Student: The target is thioredoxin from Thermoproteota: MFKKRVYINMSKPKKLILVSAEHHPYHKKWLQLSQEVAQTLGLDFELKLEDYVFAIEHGVTDELGMAGLPQLFVEMEDGRIAVVLSEVPLDSNYQPDFEKSKAEVIEKIKNIE

The starting design is a 72-residue minibinder: SVKREFARILYKLQSYGIGKAKAYRGKFKKFRKVLSKKEMKEIIEKIVEEFKKDGFKAKISKEELEKIVFED

Predicted complex (target, then binder):
């Protein structure tokens, strides 16, 4: 147990990857959030348009086996790719809460092991 | 909440388009057992209004959404 913490992977985030589609209702807001996160954390940024193969391979799939877009990923220096946002939570008025999502994404990236 | 889960499924359906509507029929049947028709219509209206604000051309009209949600 204790030695496991000493061997925790020290790989650093390298790049933020947004897989999205321009006609998605929140594409512009996802893009803005992604660019702001990348700027805040000093990461490279890449936008992949309609790259469903990438999203299926690395992302969260739904009950239909499809990877819904948009999804946001972080690529680590060691080559690992992890999904960091696949759904924006809704507020009490059923509107997407992008400010909460931004904070949660930043925290999740900082805590990737 | 059930209301938030219902809203989330509607956003997914808008993302996928009408071609995926049949795959969600079972979920909508479940929601109809726990949400009133009035509650569901109100949520649909809020989601349709939000899409208009973002300049989004919805893949599924309000009328088509209601038909999908309330169809057996």
């Amino acid at each position: 147990m204790f030695k496991k913490r000493v061997y925790i992977n020290m790989s650093k985030p390298k790049k933020l990857i947004l897989v999205s589609a321009e006609h998605h209702p929140y594409h512009k807001k996802w893009l803005q959030l992604s660019q702001e996160v990348a700027q805040t954390l000093g990461l490279d940024f890449e936008l992949k348009l309609e790259d469903y193969v990438f999203a299926i391979e690395h992302g969260v799939t739904d009950e239909l086996g499809m990877a819904g877009l948009p999804q946001l990923f972080v690529e680590m220096e060691d080559g690992r790719i992890a999904v960091v946002l696949s759904e924006v939570p809704l507020d009490s008025n059923y509107q997407p809460d992008f400010e909460k999502s931004k904070a949660e994404v930043i925290e999740k990236i900082k805590n990737i092991e | 909440s059930v209301k938030r889960e219902f809203a989330r499924i509607l956003y997914k359906l808008q993302s996928y388009g009408i071609g995926k509507a049949k795959a969600y029929r079972g979920k909508f049947k479940k929601f109809r057992k726990v949400l009133s028709k009035k509650e569901m219509k109100e949520i649909i209206e809020k989601i349709v209004e939000e899409f208009k604000k973002d300049g989004f051309k919805a893949k599924i009209s309000k009328e088509e959404l209601e038909k999908i949600v309330f169809e057996d």

Where do they meet?

Tutor: Mostly on the target's loops, around His24 to Tyr26, Asp62 to Leu69, and Glu87 to Pro96. The binder's first helix spans all three stretches, its second meets the middle one, and its third meets the other two. All structures and outcomes here are computed predictions, and experiments might disagree.

Student: What does Ser15→Phe do in the binder's first helix?

Tutor: It scores below the starting design, which remains the incumbent, our best so far. Ser15 rests against target His24. The phenylalanine design has no reliable placement on the target, so its contacts cannot explain the drop.

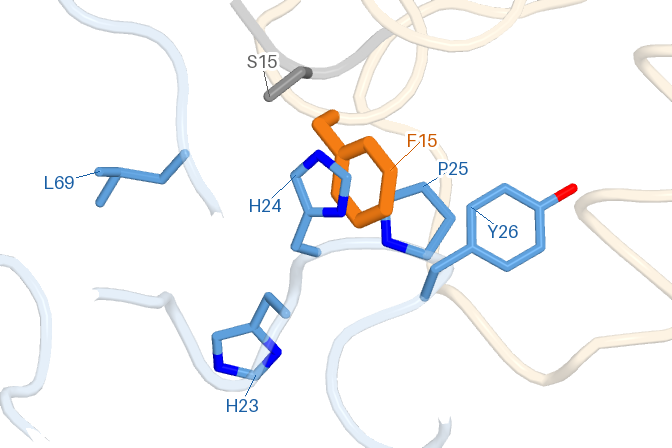
Ser15→Phe laid onto the earlier pose, with the old side chain gray, the new one orange, and target His23, His24, Pro25, Tyr26 and Leu69 blue. Throughout, dashed lines are the polar contacts of just the one model drawn; the text follows the consensus of the predictions, so the two can differ.

Student: And Tyr11→Val with Tyr16→Val?

Tutor: Predicted affinity is lower. Tyr11 touches target Tyr26 and Leu90 and hydrogen-bonds to the Tyr94 backbone, while Tyr16 hydrogen-bonds to target Asp62. The new pose is uncertain, but valine lacks both tyrosine's reach and its hydroxyl.

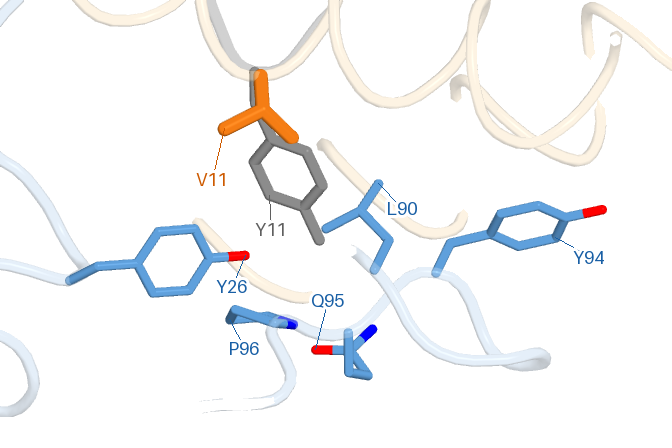
Tyr11→Val near target Tyr26, Leu90 and Tyr94.

Student: What about Lys27→Tyr and Phe56→Met?

Tutor: The pair scores below the incumbent, without a dependable pose. Tyrosine cannot keep the second helix's salt bridge from Lys27 to target Glu63, and methionine replaces a loop ring lying against target Pro25. Either might matter.

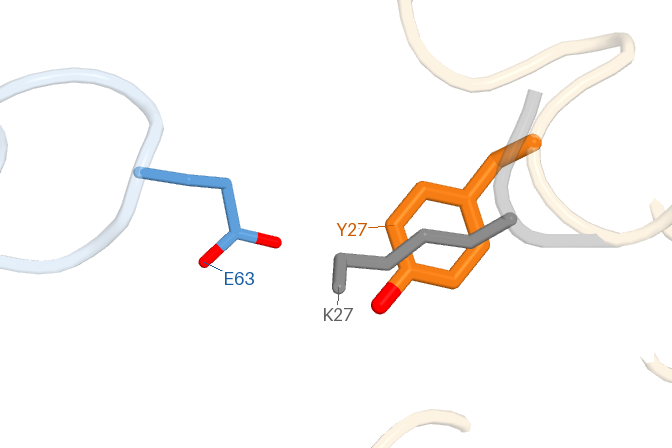
Lys27→Tyr on the earlier pose, beside target Glu63.

Student: Tyr16→Leu with Phe51→Met?

Tutor: Predicted affinity is lower. Tyr16 meets target Asp62, Met66 and Gly68, and third-helix Phe51 covers target Pro25 and Tyr26. The replacements cannot be placed confidently, though hydrophobicity alone seems insufficient at one or both positions.

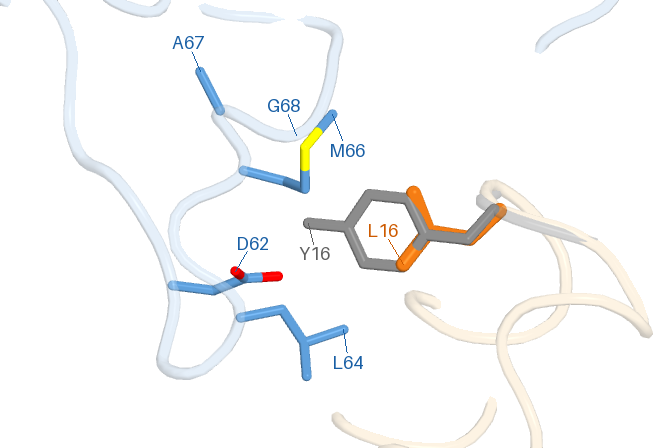
Tyr16→Leu on the earlier pose, near target Asp62, Met66 and Gly68.

Student: How does Ile43→Val fare?

Tutor: It scores below the incumbent. Ile43, in the third helix, leans on target Tyr94. Removing a methyl group may loosen that fit, although the resulting arrangement is unclear.

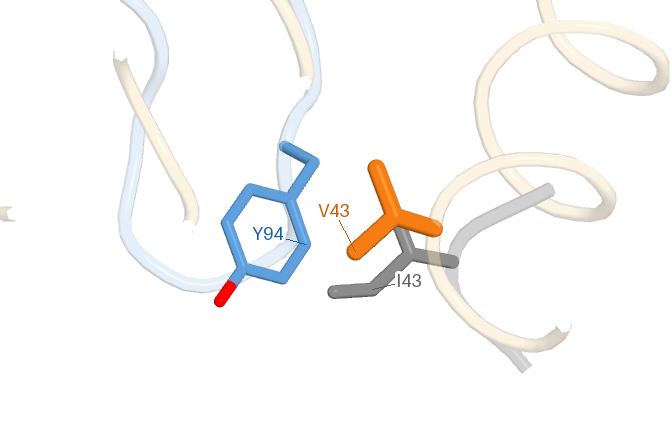
Ile43→Val beside target Tyr94.

Student: Lys3→Leu and Arg4→Trp?

Tutor: Predicted affinity is lower. Early in the first helix, Lys3 lies against target Tyr94, while Arg4 only grazes that loop. With no trustworthy new pose, the cause stays open.

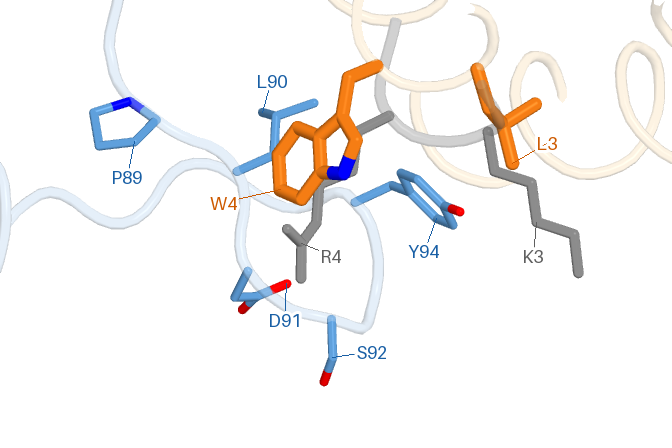
Lys3→Leu and Arg4→Trp near target Leu90, Asp91 and Tyr94.

Student: And Ile43→Ser?

Tutor: This scores below the incumbent, and its placement is uncertain. Serine, like valine, offers target Tyr94 less nonpolar surface, suggesting that isoleucine's bulk is useful.

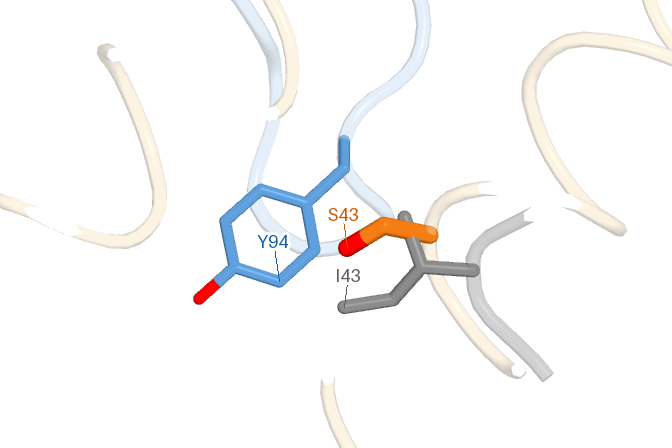
Ile43→Ser beside target Tyr94.

Student: What happens with Arg8→Tyr and Ile9→Asn?

Tutor: Predicted affinity is about the same, so the incumbent stays. Arg8's salt bridge to target Glu87 goes, but Tyr8 lies against target Glu87 and Leu90 and hydrogen-bonds to the Ser86 backbone, perhaps compensating. Ile9 only brushes target Glu63, and Asn9 makes no lasting contact.

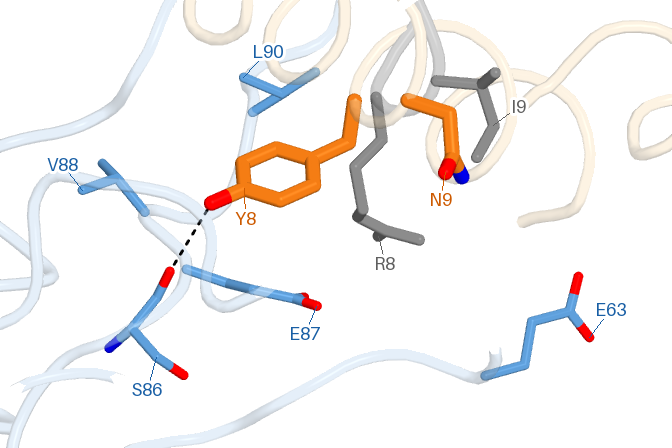
Arg8→Tyr and Ile9→Asn with target Glu63, Ser86, Glu87 and Leu90.

Student: Arg4→Ile with Glu50→Asn?

Tutor: This design scores above the incumbent and replaces it. Ile4 settles against target Leu90 and Tyr94, nonpolar surfaces that arginine hardly engages. In the third helix, Glu50 rests on target Tyr26 and Gln95, whereas Asn50's amide hydrogen-bonds to target Gln95 and the backbone of Asn93 and Tyr94. Either mutation could supply the gain.

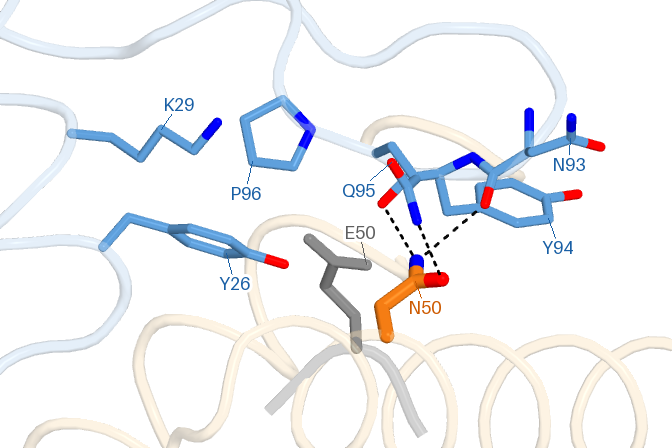
Glu50→Asn among target Tyr26, Asn93, Tyr94 and Gln95.

Student: From there, Ile4→Arg and Arg8→Leu?

Tutor: Predicted affinity is lower. Position 4 returns to skimming target Leu90 and Tyr94. Leu8 reaches target Leu90 but gives up arginine's salt bridge to Glu87 and hydrogen bond to the Val88 backbone. Both losses may contribute.

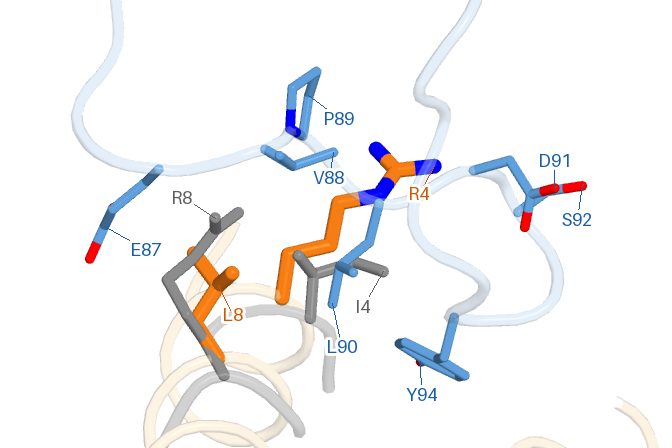
Ile4→Arg and Arg8→Leu near target Glu87, Val88, Leu90 and Tyr94.

Student: Ile4→Pro with Ala7→Glu?

Tutor: It scores far below the incumbent, with no settled pose. Ile4 and Ala7 both touch target Tyr94. Proline may distort the helix, and glutamate may crowd that ring with a charged group.

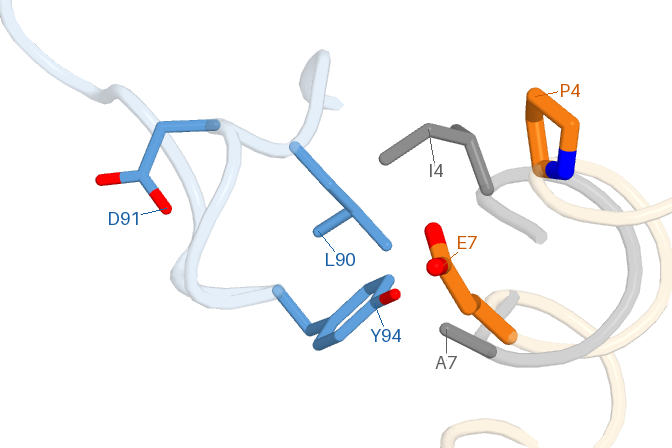
Ile4→Pro and Ala7→Glu on the earlier pose, near target Leu90, Asp91 and Tyr94.

Student: What about Ile4→Val and Asp54→Tyr?

Tutor: Predicted affinity is far lower. The shorter Val4 keeps target Leu90 but loses Tyr94. In the third helix, Tyr54 lies against target Tyr26 and Lys29 without aspartate's hydrogen bond to Tyr26. The effects cannot be separated here.

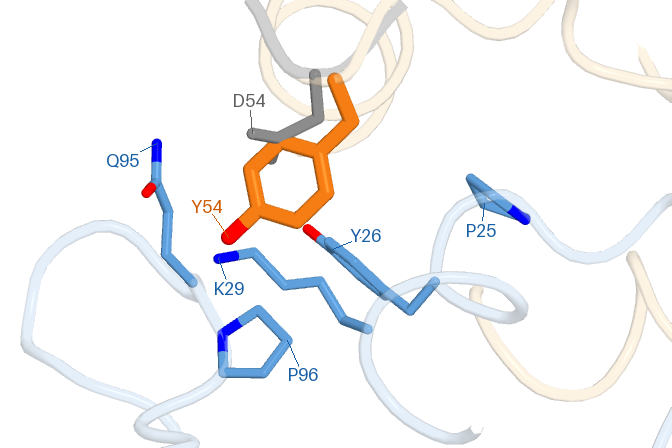
Asp54→Tyr near target Tyr26, Lys29 and Gln95.

Student: And Asp54→Trp alone?

Tutor: It scores far below the incumbent. Tryptophan also touches target Tyr26 and Lys29 while forfeiting the hydrogen bond. This single mutation suggests that ring contact cannot substitute for a small, charged acceptor here.

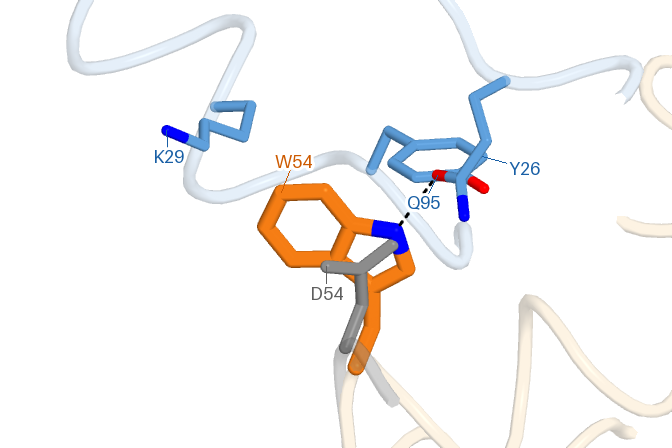
Asp54→Trp beside target Tyr26, Lys29 and Gln95.

Student: Arg8→Ala with Asp54→Asn?

Tutor: Predicted affinity is lower. Ala8 loses arginine's links to target Glu87 and Val88, while Asn54 still hydrogen-bonds to target Tyr26 and adds Gln95. Binder Tyr11 also loses its bond to the target's Tyr94 backbone. Removing either charge could be responsible.

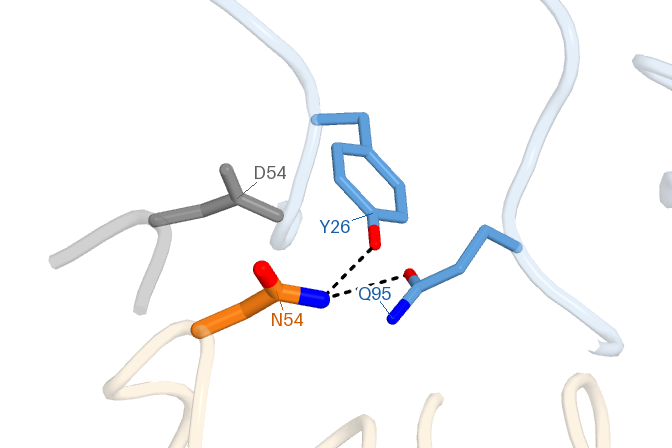
Asp54→Asn with target Tyr26 and Gln95.

Student: How about Lys3→Met and Lys59→Arg?

Tutor: The design scores about level with the incumbent and is not kept. Methionine touches target Tyr94 as lysine does, suggesting that the carbon chain makes this contact. At loop position 59, either residue scarcely reaches target His23.

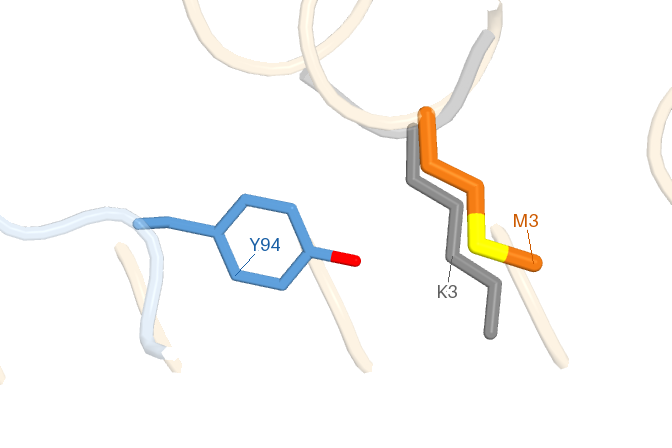
Lys3→Met beside target Tyr94.

Student: Lys46→Arg and Phe56→Ile?

Tutor: Predicted affinity is higher, and both carry forward. Arg46, in the third helix, keeps lysine's contact with target Tyr94 and adds a hydrogen bond to Asn93. Phe56 touches target His23, His24 and Pro25, whereas Ile56 sits on target Pro25 and Tyr26. The extra bond, the shifted packing or both may help.

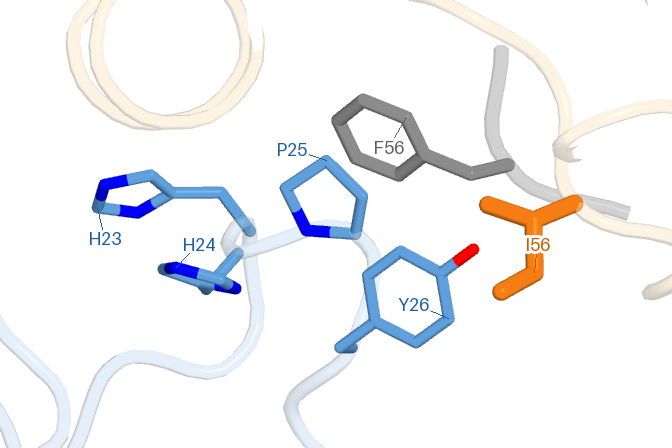
Phe56→Ile beside target His23, His24, Pro25 and Tyr26.

Student: What do Ser15→Asn and Asp54→Gly do?

Tutor: They score far below the new incumbent. Asn15 gains hydrogen bonds with target His24 and the Leu69 backbone. Glycine, however, abandons Asp54's bonds to target Tyr26 and Gln95 and its contact with Lys29, and may loosen the helix. That plausibly outweighs any gain.

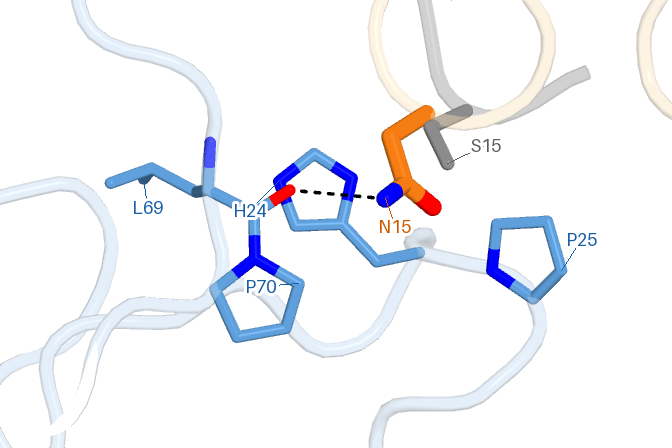
Ser15→Asn near target His24, Pro25 and Leu69.

Student: And Ser15→Phe on this incumbent?

Tutor: It scores above the incumbent and takes its place. Where serine touches only target His24, the ring reaches Ala21, His23, His24 and Leu69, probably filling spare room. The same mutation scores below the starting design when made there, so its benefit depends on context. Perhaps the intervening mutations steady the binder enough to seat the ring.

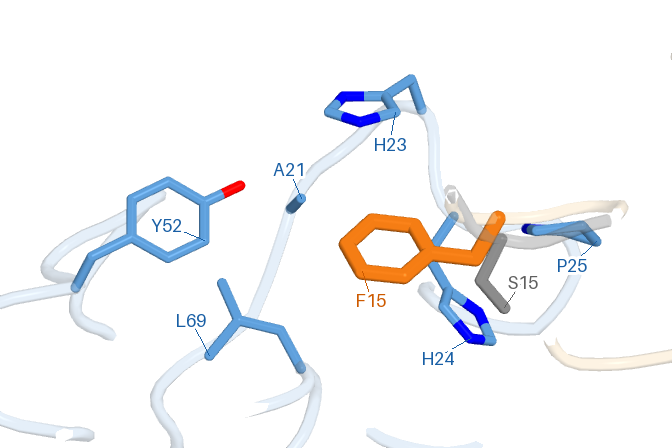
Ser15→Phe among target Ala21, His23, His24 and Leu69.

Student: Lys3→Trp with Arg8→His?

Tutor: Predicted affinity is lower. Trp3 simply keeps the contact with target Tyr94. His8 touches target Leu90 but exchanges the Glu87 salt bridge for a hydrogen bond, possibly a weaker link. Elsewhere, binder Ile4 loses target Leu90, and binder Tyr11 loses target Tyr26.

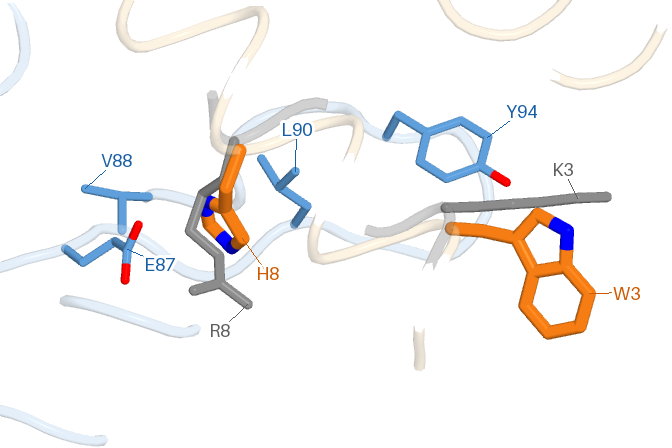
Lys3→Trp and Arg8→His near target Glu87, Leu90 and Tyr94.

Student: Which design is best overall?

Tutor: The one carrying Arg4→Ile, Ser15→Phe, Lys46→Arg, Glu50→Asn and Phe56→Ile. Its predicted affinity is far higher than the starting design's, and its interface is modelled with confidence.

Its sequence is: SVKIEFARILYKLQFYGIGKAKAYRGKFKKFRKVLSKKEMKEIIERIVENFKKDGIKAKISKEELEKIVFED

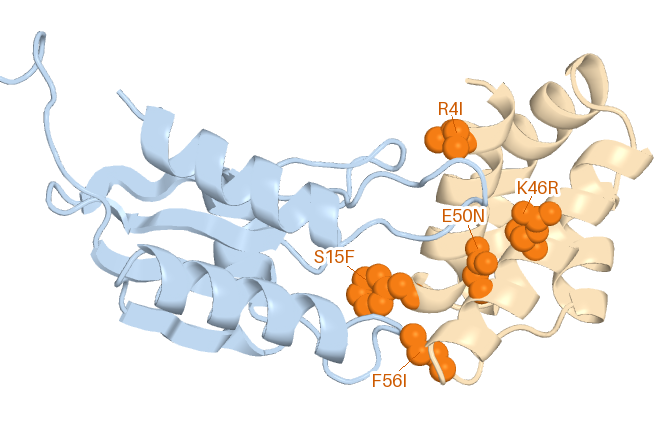
The final complex, with the target pale blue, the binder pale orange, and side chains that differ from the start as orange spheres.

Student: So what does this target want from a binder?

Tutor: The predictions favor nonpolar contact around target Leu90 and Tyr94, supplied by binder Ile4, Ala7, Tyr11 and Ile43, with Arg46 and Asn50 hydrogen-bonding to the same loop. At target Pro25 and Tyr26, they favor the binder's hydrophobic Phe51 and Ile56 beside a small acceptor, Asp54. Binder Tyr16 offers a hydroxyl to target Asp62, and Phe15 suits the surface by target His24 and Leu69 once the other mutations are present. Binder Arg8 pairs with target Glu87, although tyrosine appears tolerable there.

They disfavor shrinking binder Ile43 or putting a bulky ring at 54. Less certainly, because the evidence comes from paired mutations, they also disfavor glycine at 54, proline at 4, a charge at 7, and removing the tyrosines at 11 and 16.